# Editing a nanobody against an Amycolatopsis anti-sigma factor antagonist

The starting design was a 112-residue nanobody set against a largely helical face of an anti-sigma factor antagonist from Amycolatopsis.

Target sequence: MTGVPLLGPDPDEPLAGPREDLVVSVRAIEGAQVLTVEGTVDIRTAARLSEAVTEVMARRPARVVIDLTAVDFLASAGLHVLLVAQHAAGEHTLLRVVATGPSLRSLSLTALDEVLAVYPTLSDATGS

Starting nanobody: EVQLVESGGGLVQAGGSLRLSCVASGIISDEGVFAWYRQPPGNERDWVATIIGDFTRMADSVKGRFTVSRDNAKNTLYLQMNSLEPEDTATYYCWDHEYDIWGQGTLVTVSS

Backbone model:
């Protein structure tokens, strides 16, 4: 019948399929609420991260860790979410961020690592 | 392809003011993230200021004397430098977060 592949457009066009480009999962580890973020945080996906952070912060936990080690690209919208999260944490919630590679570069070059508590590993961020 | 071009540097006496411009060849968004850095002679680049959407943050050494702003209609980032001191002598660079690019720099020399 047809020899045309059932896949979407040619390989030069991004096709995200039904699955989003960003996955956020939340779990409790050693008394901290840990948000593990995977994929790309940009204008298209930042709202999902913002919702997850807002839901966790509304519980007023003692500690929140946002683990960005699996983030491929942290765009301006993502940085904005982290700043809002720091504000929401206030005096009641200790916010820590785990960042390496692309995410660490973004935080370092904007000097946001002087505003956010940034750690190289999840174990460092969940410790005491 | 985006390029950044700084301008507005020059020689100024201590206590004086300068406004640096950084013109982007592409369209910048209202939520864009940009930074100013400076490199004093013989030293590493030091962070000066960041602008993220509506938020601005300045290094402690320049807080109260420098301000950062932008004009999206002109694709231009500004650094207003007041009360300049000889220690502000440096080449000033702008940096665009989205494209991870630097401008060529503009030299500011502050004399006693």
């Amino acid at each position: 019948m047809t020899g045309v592949p059932l896949l979407g457009p040619d390989p030069d066009e991004p096709l995200a399929g039904p699955r989003e480009d960003l996955v956020v999962s939340v779990r409790a580890i050693e008394g901290a609420q840990v948000l593990t973020v995977e994929g790309t945080v940009d204008i298209r996906t930042a709202a999902r991260l913002s919702e997850a952070v807002t839901e966790v912060m509304a519980r007023r936990p003692a500690r929140v860790v946002i683990d960005l080690t699996a983030v491929d690209f942290l765009a301006s919208a993502g940085l904005h979410v982290l700043l809002v999260a720091q504000h929401a944490a206030g005096e009641h919630t200790l916010l820590r961020v785990v960042a390496t590679g692309p995410s660490l570069r973004s935080l370092s070059l904007t000097a946001l690592d002087e505003v956010l508590a940034v750690y190289p590993t999840l174990s460092d961020a969940t410790g005491s | 392809e985006v390029q950044l071009v700084e301008s507005g540097g020059g020689l100024v006496q201590a206590g004086g003011s300068l406004r640096l411009s950084c013109v982007a060849s592409g369209i910048i968004s209202d939520e864009g993230v940009f930074a100013w850095y400076r490199q004093p002679p013989g030293n590493e680049r030091d962070w000066v200021a960041t602008i993220i959407g509506d938020f601005t943050r300045m290094a402690d050494s320049v807080k109260g004397r420098f301000t950062v702003s932008r004009d999206n209609a002109k694709n231009t980032l500004y650094l207003q430098m007041n009360s300049l001191e000889p220690e502000d002598t440096a080449t000033y660079y702008c940096w665009d977060h989205e494209y991870d690019i630097w401008g060529q720099g503009t030299l500011v020399t502050v004399s006693s």

Numbering runs sequentially along each chain, not by an antibody scheme. All structures and binding effects here were computed rather than measured, so they may be mistaken.

The nanobody's CDR1 lay against the target's Ser76 and Leu79, while CDR2 reached Leu83 and the stretch from Thr110 to Val115. CDR3 ran from the target's Leu74–Ala75 loop across to Arg105, Ser106, Leu109 and Thr110. Two framework residues, Tyr37 and Trp47, met the target's Leu109 and Ala111, respectively.

Each step edited the nanobody and was compared with the incumbent, the best design up to that point.

## Step 1: Asp100→Met

Asp100 in CDR3 formed a salt bridge with the target's Arg105. Judged against the incumbent, the Met variant's predicted hold was far looser. Methionine lay against the target's Phe73 instead, and the nanobody's Trp95 lost contact with Thr110. A greasy contact apparently could not replace the charge pair in this setting.

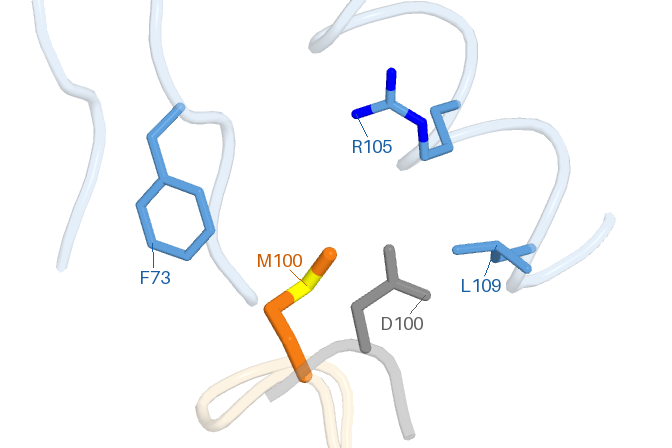
Asp100→Met near the target's Phe73, Arg105 and Leu109, with the old side chain gray, the new one orange and target residues blue. Only one of the repeated predictions is pictured each time, with dashes for its possible hydrogen bonds; a bond that most other predictions lack is treated as absent in the text.

## Step 2: Ile52→Leu and His97→Phe

Ile52 in CDR2 touched the target's Leu112. His97 in CDR3 hydrogen-bonded to Ser106 and the Leu74 backbone, and rested against Ala75, Leu79 and Ser106. The pair seemed to hurt predicted binding. Leu52 met Leu79, His80 and Leu83, while Phe97 added contact with Ser76 and Thr110 but could make neither hydrogen bond. Losing those bonds may have mattered, though the two edits were not separated.

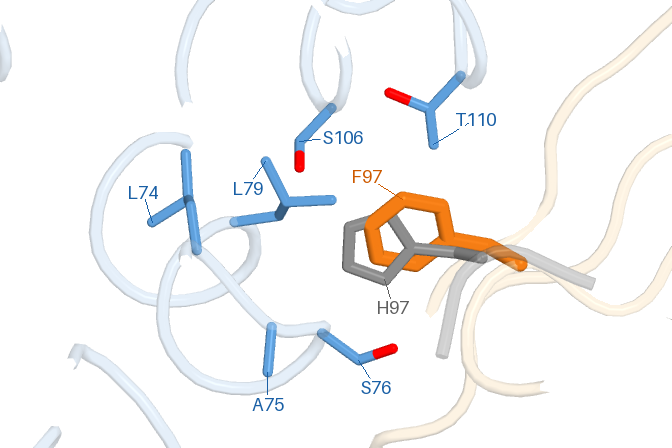
His97→Phe with the target's Leu74, Ala75, Ser76, Leu79, Ser106 and Thr110.

## Step 3: Arg57→His

Arg57 in CDR2 made a salt bridge with the target's Glu114, hydrogen-bonded to the Ala111 backbone and touched Val115. Predicted binding was enhanced, and this variant became the incumbent. Histidine kept the backbone bond and the Val115 contact, hydrogen-bonded to Glu114, and also nestled against Ala111. A compact ring probably fitted this loop more snugly while still satisfying its polar groups.

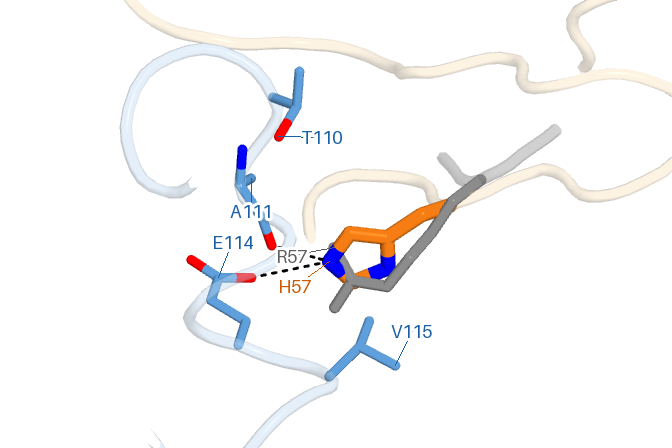
Arg57→His with the target's Thr110, Ala111, Glu114 and Val115.

## Step 4: Thr50→Asp and Ile52→Thr

In CDR2, Thr50 touched the target's Thr110 and hydrogen-bonded to its backbone, while Ile52 now contacted His80, Leu83 and Leu112. This variant was dropped, as it was predicted to bind far worse. It could not be placed reliably on the target. Aspartate is a poor partner for a backbone carbonyl, and threonine offers less hydrophobic surface than isoleucine, so either edit could have been responsible.

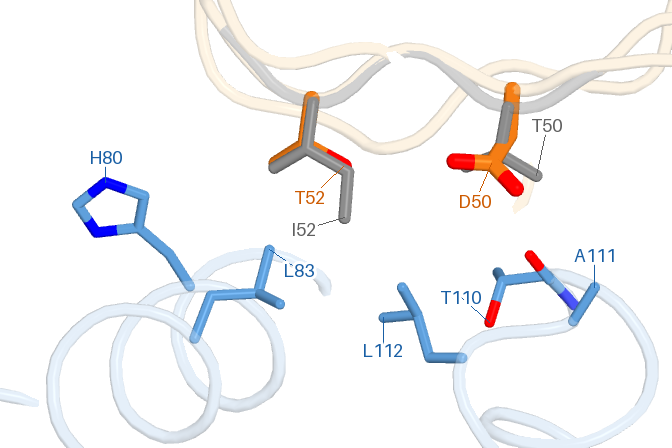
Thr50→Asp and Ile52→Thr laid onto the earlier design's pose, with the target's His80, Leu83, Thr110, Ala111 and Leu112.

## Step 5: Phe55→Ile

Phe55 in CDR2 covered the target's Leu83, Leu112 and Val115. The Ile variant's modelled grip was looser than the incumbent's. Isoleucine only grazed His80 and Leu83, and the nanobody's His57 lost its bond to Glu114. The branched side chain may have sat awkwardly in this turn, although the contacts alone did not establish a cause.

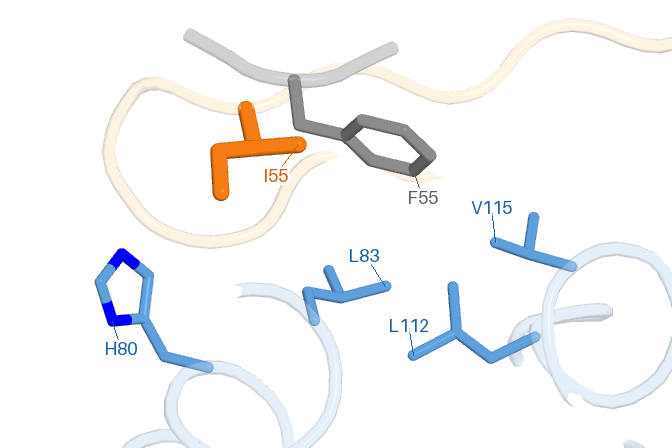
Phe55→Ile with the target's His80, Leu83, Leu112 and Val115.

## Step 6: Trp95→Ile and Glu98→Trp

In CDR3, Trp95 lay on the target's Leu109 and Thr110, and Glu98 now hydrogen-bonded to the side chain and backbone of Ser76. The combination appeared to hurt predicted binding badly. No dependable binding arrangement emerged. It removed both a broad aromatic surface and a hydrogen-bond acceptor, and either loss might have unseated the loop.

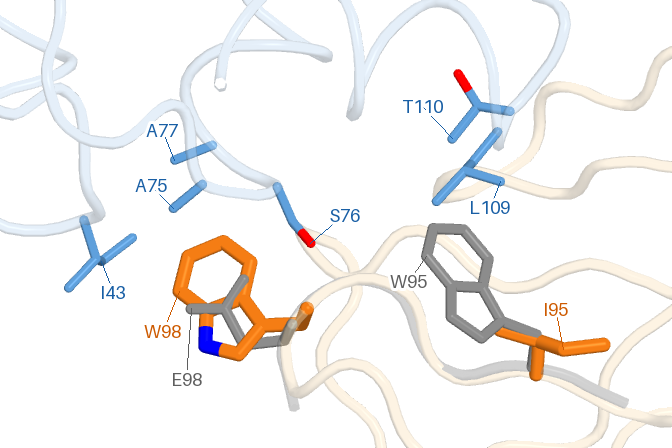
Trp95→Ile and Glu98→Trp laid onto the earlier design's pose, with the target's Ile43, Ala75, Ser76, Ala77, Leu109 and Thr110.

## Step 7: Glu98→Asp

This edit shortened the CDR3 acid that bonded to the target's Ser76. Computed binding improved, and Asp98 was carried forward alongside His57. Aspartate kept both hydrogen bonds and also settled against Ala75 and Ser76. The nanobody's Val33 gained a backbone bond to Ser76, and His97 reached Thr110. Ser76 sits where a helix begins, a natural site for a carboxylate, and the shorter side chain probably allowed a closer approach.

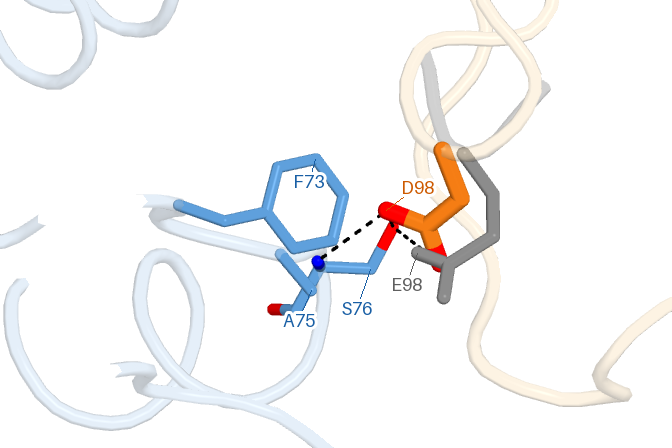
Glu98→Asp with the target's Phe73, Ala75 and Ser76.

## Step 8: Gly53→Phe

Gly53 in CDR2 had no consistent contact with the target. The prediction showed no real gain or loss, so glycine stayed. The new ring leaned on the target's His80, suggesting that there was room for it but that this extra contact was worth little.

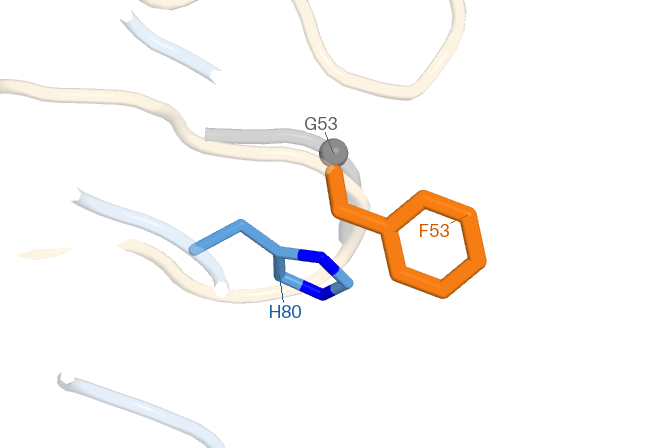
Gly53→Phe with the target's His80.

## Step 9: Asp98→His

Asp98 in CDR3 rested against the target's Ala75 and Ser76 and hydrogen-bonded to the latter. Next to the incumbent, the His variant's predicted hold was much looser. Histidine found no lasting partner, and both Val33's backbone bond to Ser76 and His97's contact with Thr110 disappeared. The carboxylate had likely been positioning its neighbours as well as making its own bonds.

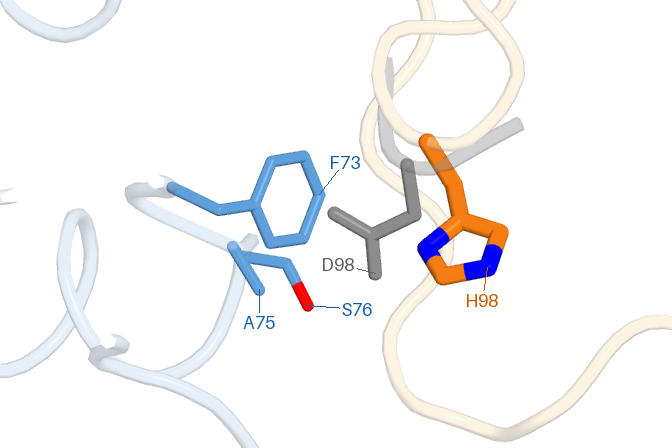
Asp98→His with the target's Phe73, Ala75 and Ser76.

## Step 10: His97→Ile

His97 in CDR3 hydrogen-bonded to the target's Leu74 backbone and Ser106, and touched Ala75, Leu79, Ser106 and Thr110. The edit seemed to hurt modelled binding. Isoleucine reached only Ser76 and Ser106, and the nanobody's Trp95 slipped off Thr110. A branched aliphatic group probably filled this space less well than a flat ring, and it offered no polar atoms.

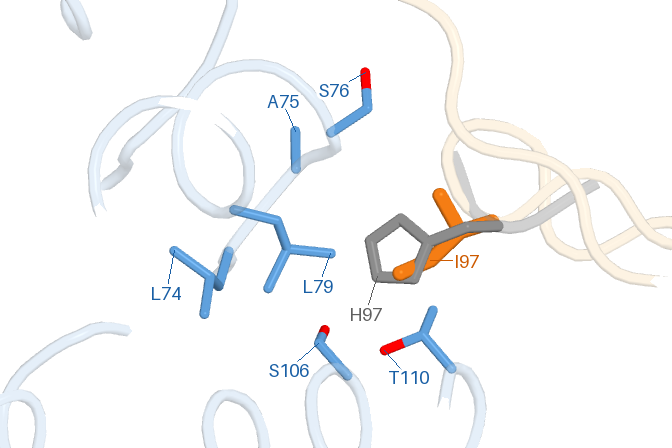
His97→Ile with the target's Leu74, Ala75, Ser76, Leu79, Ser106 and Thr110.

## Step 11: Ile52→Leu and His97→Phe

The pair from step 2 returned, now alongside His57 and Asp98. Ile52 touched the target's His80, Leu83 and Leu112, and His97 still bridged Leu74 and Ser106. Predicted binding was roughly preserved, and the incumbent stayed. Leu52 met Leu79 and His80, while Phe97 packed broadly without hydrogen bonds. The nanobody's Asp100 also lost its salt bridge, so that bridge was apparently not always essential. The earlier retained edits may have cushioned these losses.

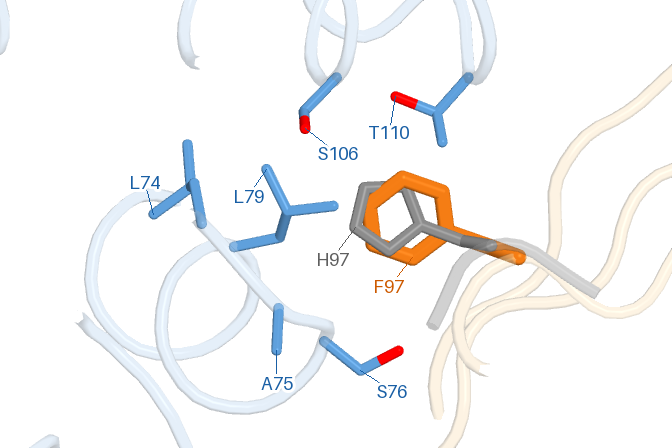
His97→Phe with the target's Leu74, Ala75, Ser76, Leu79, Ser106 and Thr110.

## Step 12: Ile52→Phe and Asp98→Glu

Ile52 in CDR2 lay against the target's His80, Leu83 and Leu112, and Asp98 in CDR3 held Ser76. The variant was expected to bind worse and was dropped. Phe52 traded Leu112 for Leu79, and Glu98 kept the Ser76 bonds but lost the close packing on Ala75 and Ser76. Undoing step 7 could have been enough, which left the ring's own effect unknown.

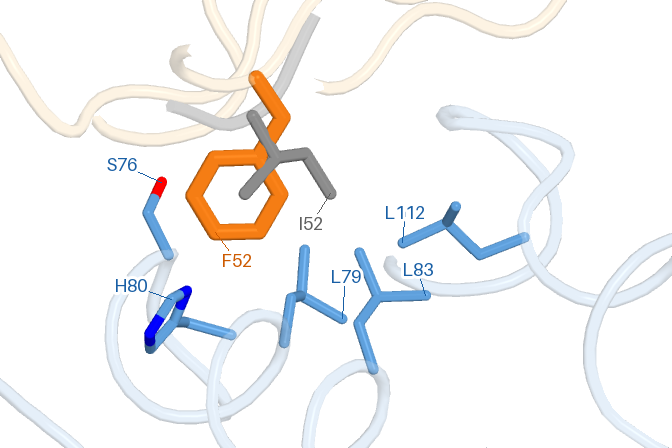
Ile52→Phe with the target's Ser76, Leu79, His80, Leu83 and Leu112.

## Step 13: Gly32→Leu

Gly32 in CDR1 only brushed the target's Ser76. The Leu variant's computed hold was neither firmer nor looser, and it was not kept. Leucine made the same marginal contact, so its side chain probably pointed away from the interface.

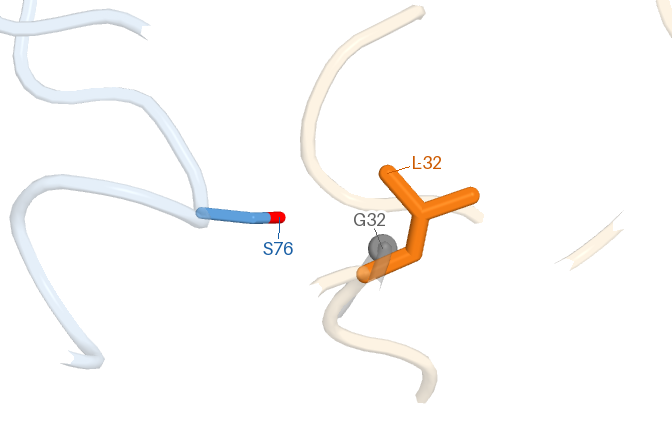
Gly32→Leu with the target's Ser76.

## Step 14: Phe55→Asp

Phe55 in CDR2 still spanned the target's Leu83, Leu112 and Val115. The edit seemed to do next to nothing to predicted binding, and Phe55 stayed. Aspartate just skimmed Leu83, and the nanobody's His57 lost its contacts with Ala111. The contacts did not explain why aspartate was tolerated when isoleucine was not, but hydrophobic coverage here was apparently dispensable.

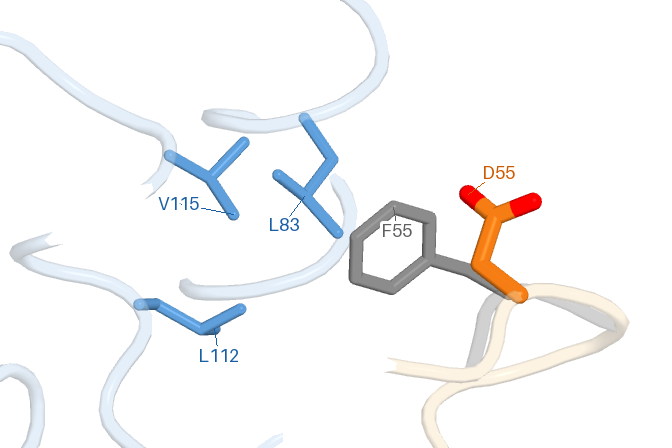
Phe55→Asp with the target's Leu83, Leu112 and Val115.

## Step 15: Asp98→Tyr

Asp98 in CDR3 remained tucked against the target's Ala75 and hydrogen-bonded to Ser76. With tyrosine, predicted binding was sharply diminished. The ring lay against Phe73, leaving the Ser76 bonds unmade, and the nanobody's Val33 again lost its backbone bond there. As with histidine, a bulky ring seemed unable to stand in for a small acid.

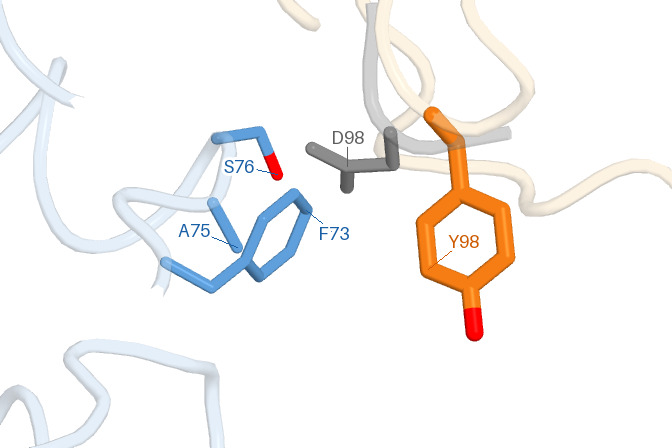
Asp98→Tyr with the target's Phe73, Ala75 and Ser76.

## Step 16: Gly32→Gln and Val33→Leu

In CDR1, Gly32 grazed the target's Ser76, while Val33 touched Ser76 and Leu79 and bonded to Ser76 through a backbone hydrogen bond. This one was a keeper, predicted to bind better, and it became the incumbent. Leu33 retained those contacts and reached Thr110, whereas Gln32 stayed marginal. The nanobody's Glu31 gained contact with Ile43 and a bond to His80, while Ile52 left Leu83 and Leu112 and met Ser76. Leucine's longer reach was a plausible cause, but neither edit was tested alone.

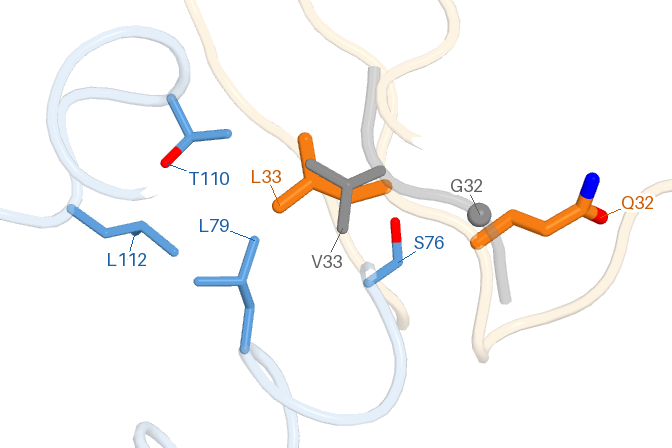
Gly32→Gln and Val33→Leu with the target's Ser76, Leu79, Thr110 and Leu112.

## Step 17: Leu33→Tyr

Leu33 in CDR1 fitted among the target's Ser76, Leu79 and Thr110. Compared with the incumbent, the Tyr variant's predicted grip was far looser. Tyrosine added a hydrogen bond to the Thr110 backbone but lost Leu79, and the nanobody's Glu31, His57 and His97 each lost a hydrogen bond. The ring was probably too large, disturbing the fit across the interface.

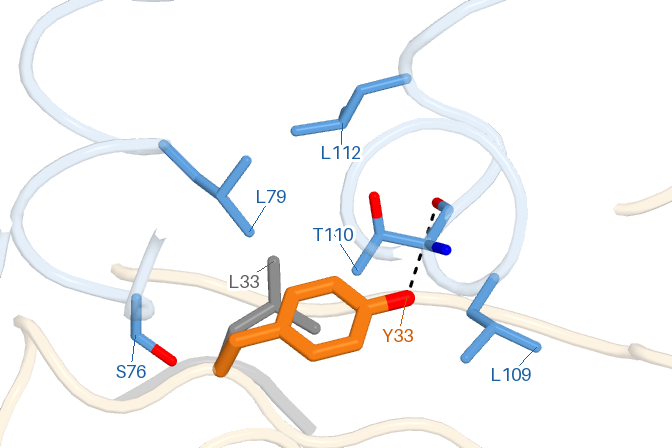
Leu33→Tyr with the target's Ser76, Leu79, Leu109, Thr110 and Leu112.

## Step 18: Glu31→Thr

Glu31 in CDR1 touched the target's Ile43 and hydrogen-bonded to His80. The edit appeared to leave modelled binding about the same, and was not adopted. Threonine only brushed Ile43, Ser76 and Ala77, which suggested that glutamate's contacts contributed little.

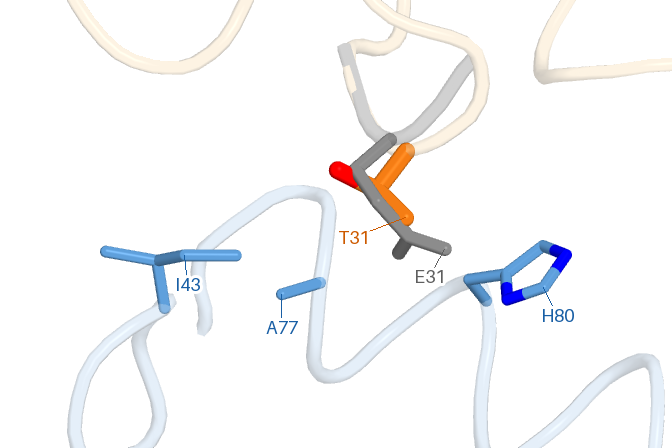
Glu31→Thr with the target's Ile43, Ala77 and His80.

## Step 19: Leu33→Lys

Leu33 in CDR1 contacted the target's Leu79 and Thr110, as well as Ser76, where it made a backbone bond. Predicted binding was greatly diminished with lysine. Only the packing on Ser76 survived, and the nanobody's Trp95 lost Thr110. A charged side chain with no acidic partner was likely a poor match for this largely nonpolar spot.

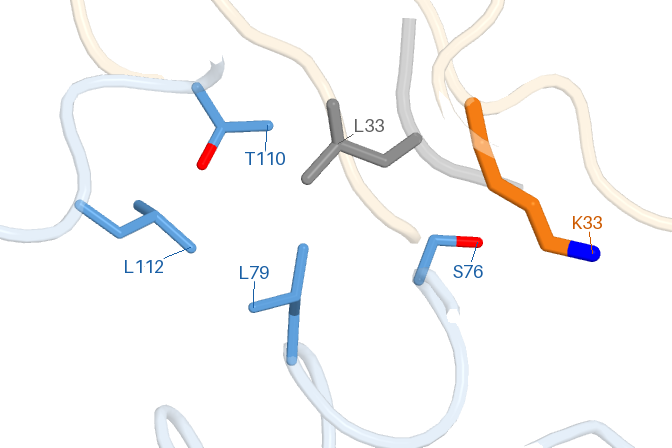
Leu33→Lys with the target's Ser76, Leu79, Thr110 and Leu112.

## The best design and what the target wants

The best design came from step 16 and carried Gly32→Gln, Val33→Leu, Arg57→His and Glu98→Asp. It was predicted to bind far better than the start, with a confidently modelled interface.

Final nanobody: EVQLVESGGGLVQAGGSLRLSCVASGIISDEQLFAWYRQPPGNERDWVATIIGDFTHMADSVKGRFTVSRDNAKNTLYLQMNSLEPEDTATYYCWDHDYDIWGQGTLVTVSS

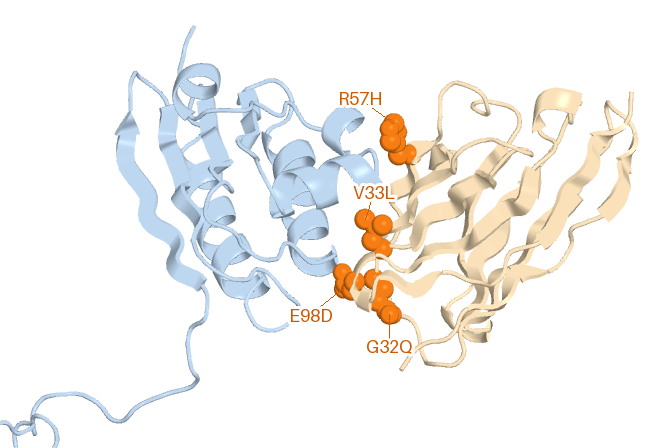
The whole final complex, with the target pale blue, the nanobody pale orange and side chains that differ from the start as orange spheres.

The predictions favor a close fit around the target's Ser76 and the surface running from Leu79 to Thr110. On the nanobody, they favor a short acid at 98 to bond with Ser76, and a medium-sized aliphatic residue such as leucine at 33. Histidine is preferred to arginine at 57, beside the target's Ala111 and Glu114. Position 97 suits a flat ring, with histidine the safest choice because it both packs and hydrogen-bonds.

The nanobody's Thr50 and Trp95, which meet the target at Thr110, and its Ile52 look worth keeping, though they were only changed in pairs. Asp100 also merits caution, even though its salt bridge was absent from the final model. Positions 31, 32 and 53 tolerated single edits, and 55 gave mixed results.

The predictions argue against rings at 98, tyrosine or lysine at 33, isoleucine at 55 or 97, and methionine at 100. Side chains that settled closer while preserving nearby hydrogen bonds tended to do best in the models, and an extra contact alone was often not enough.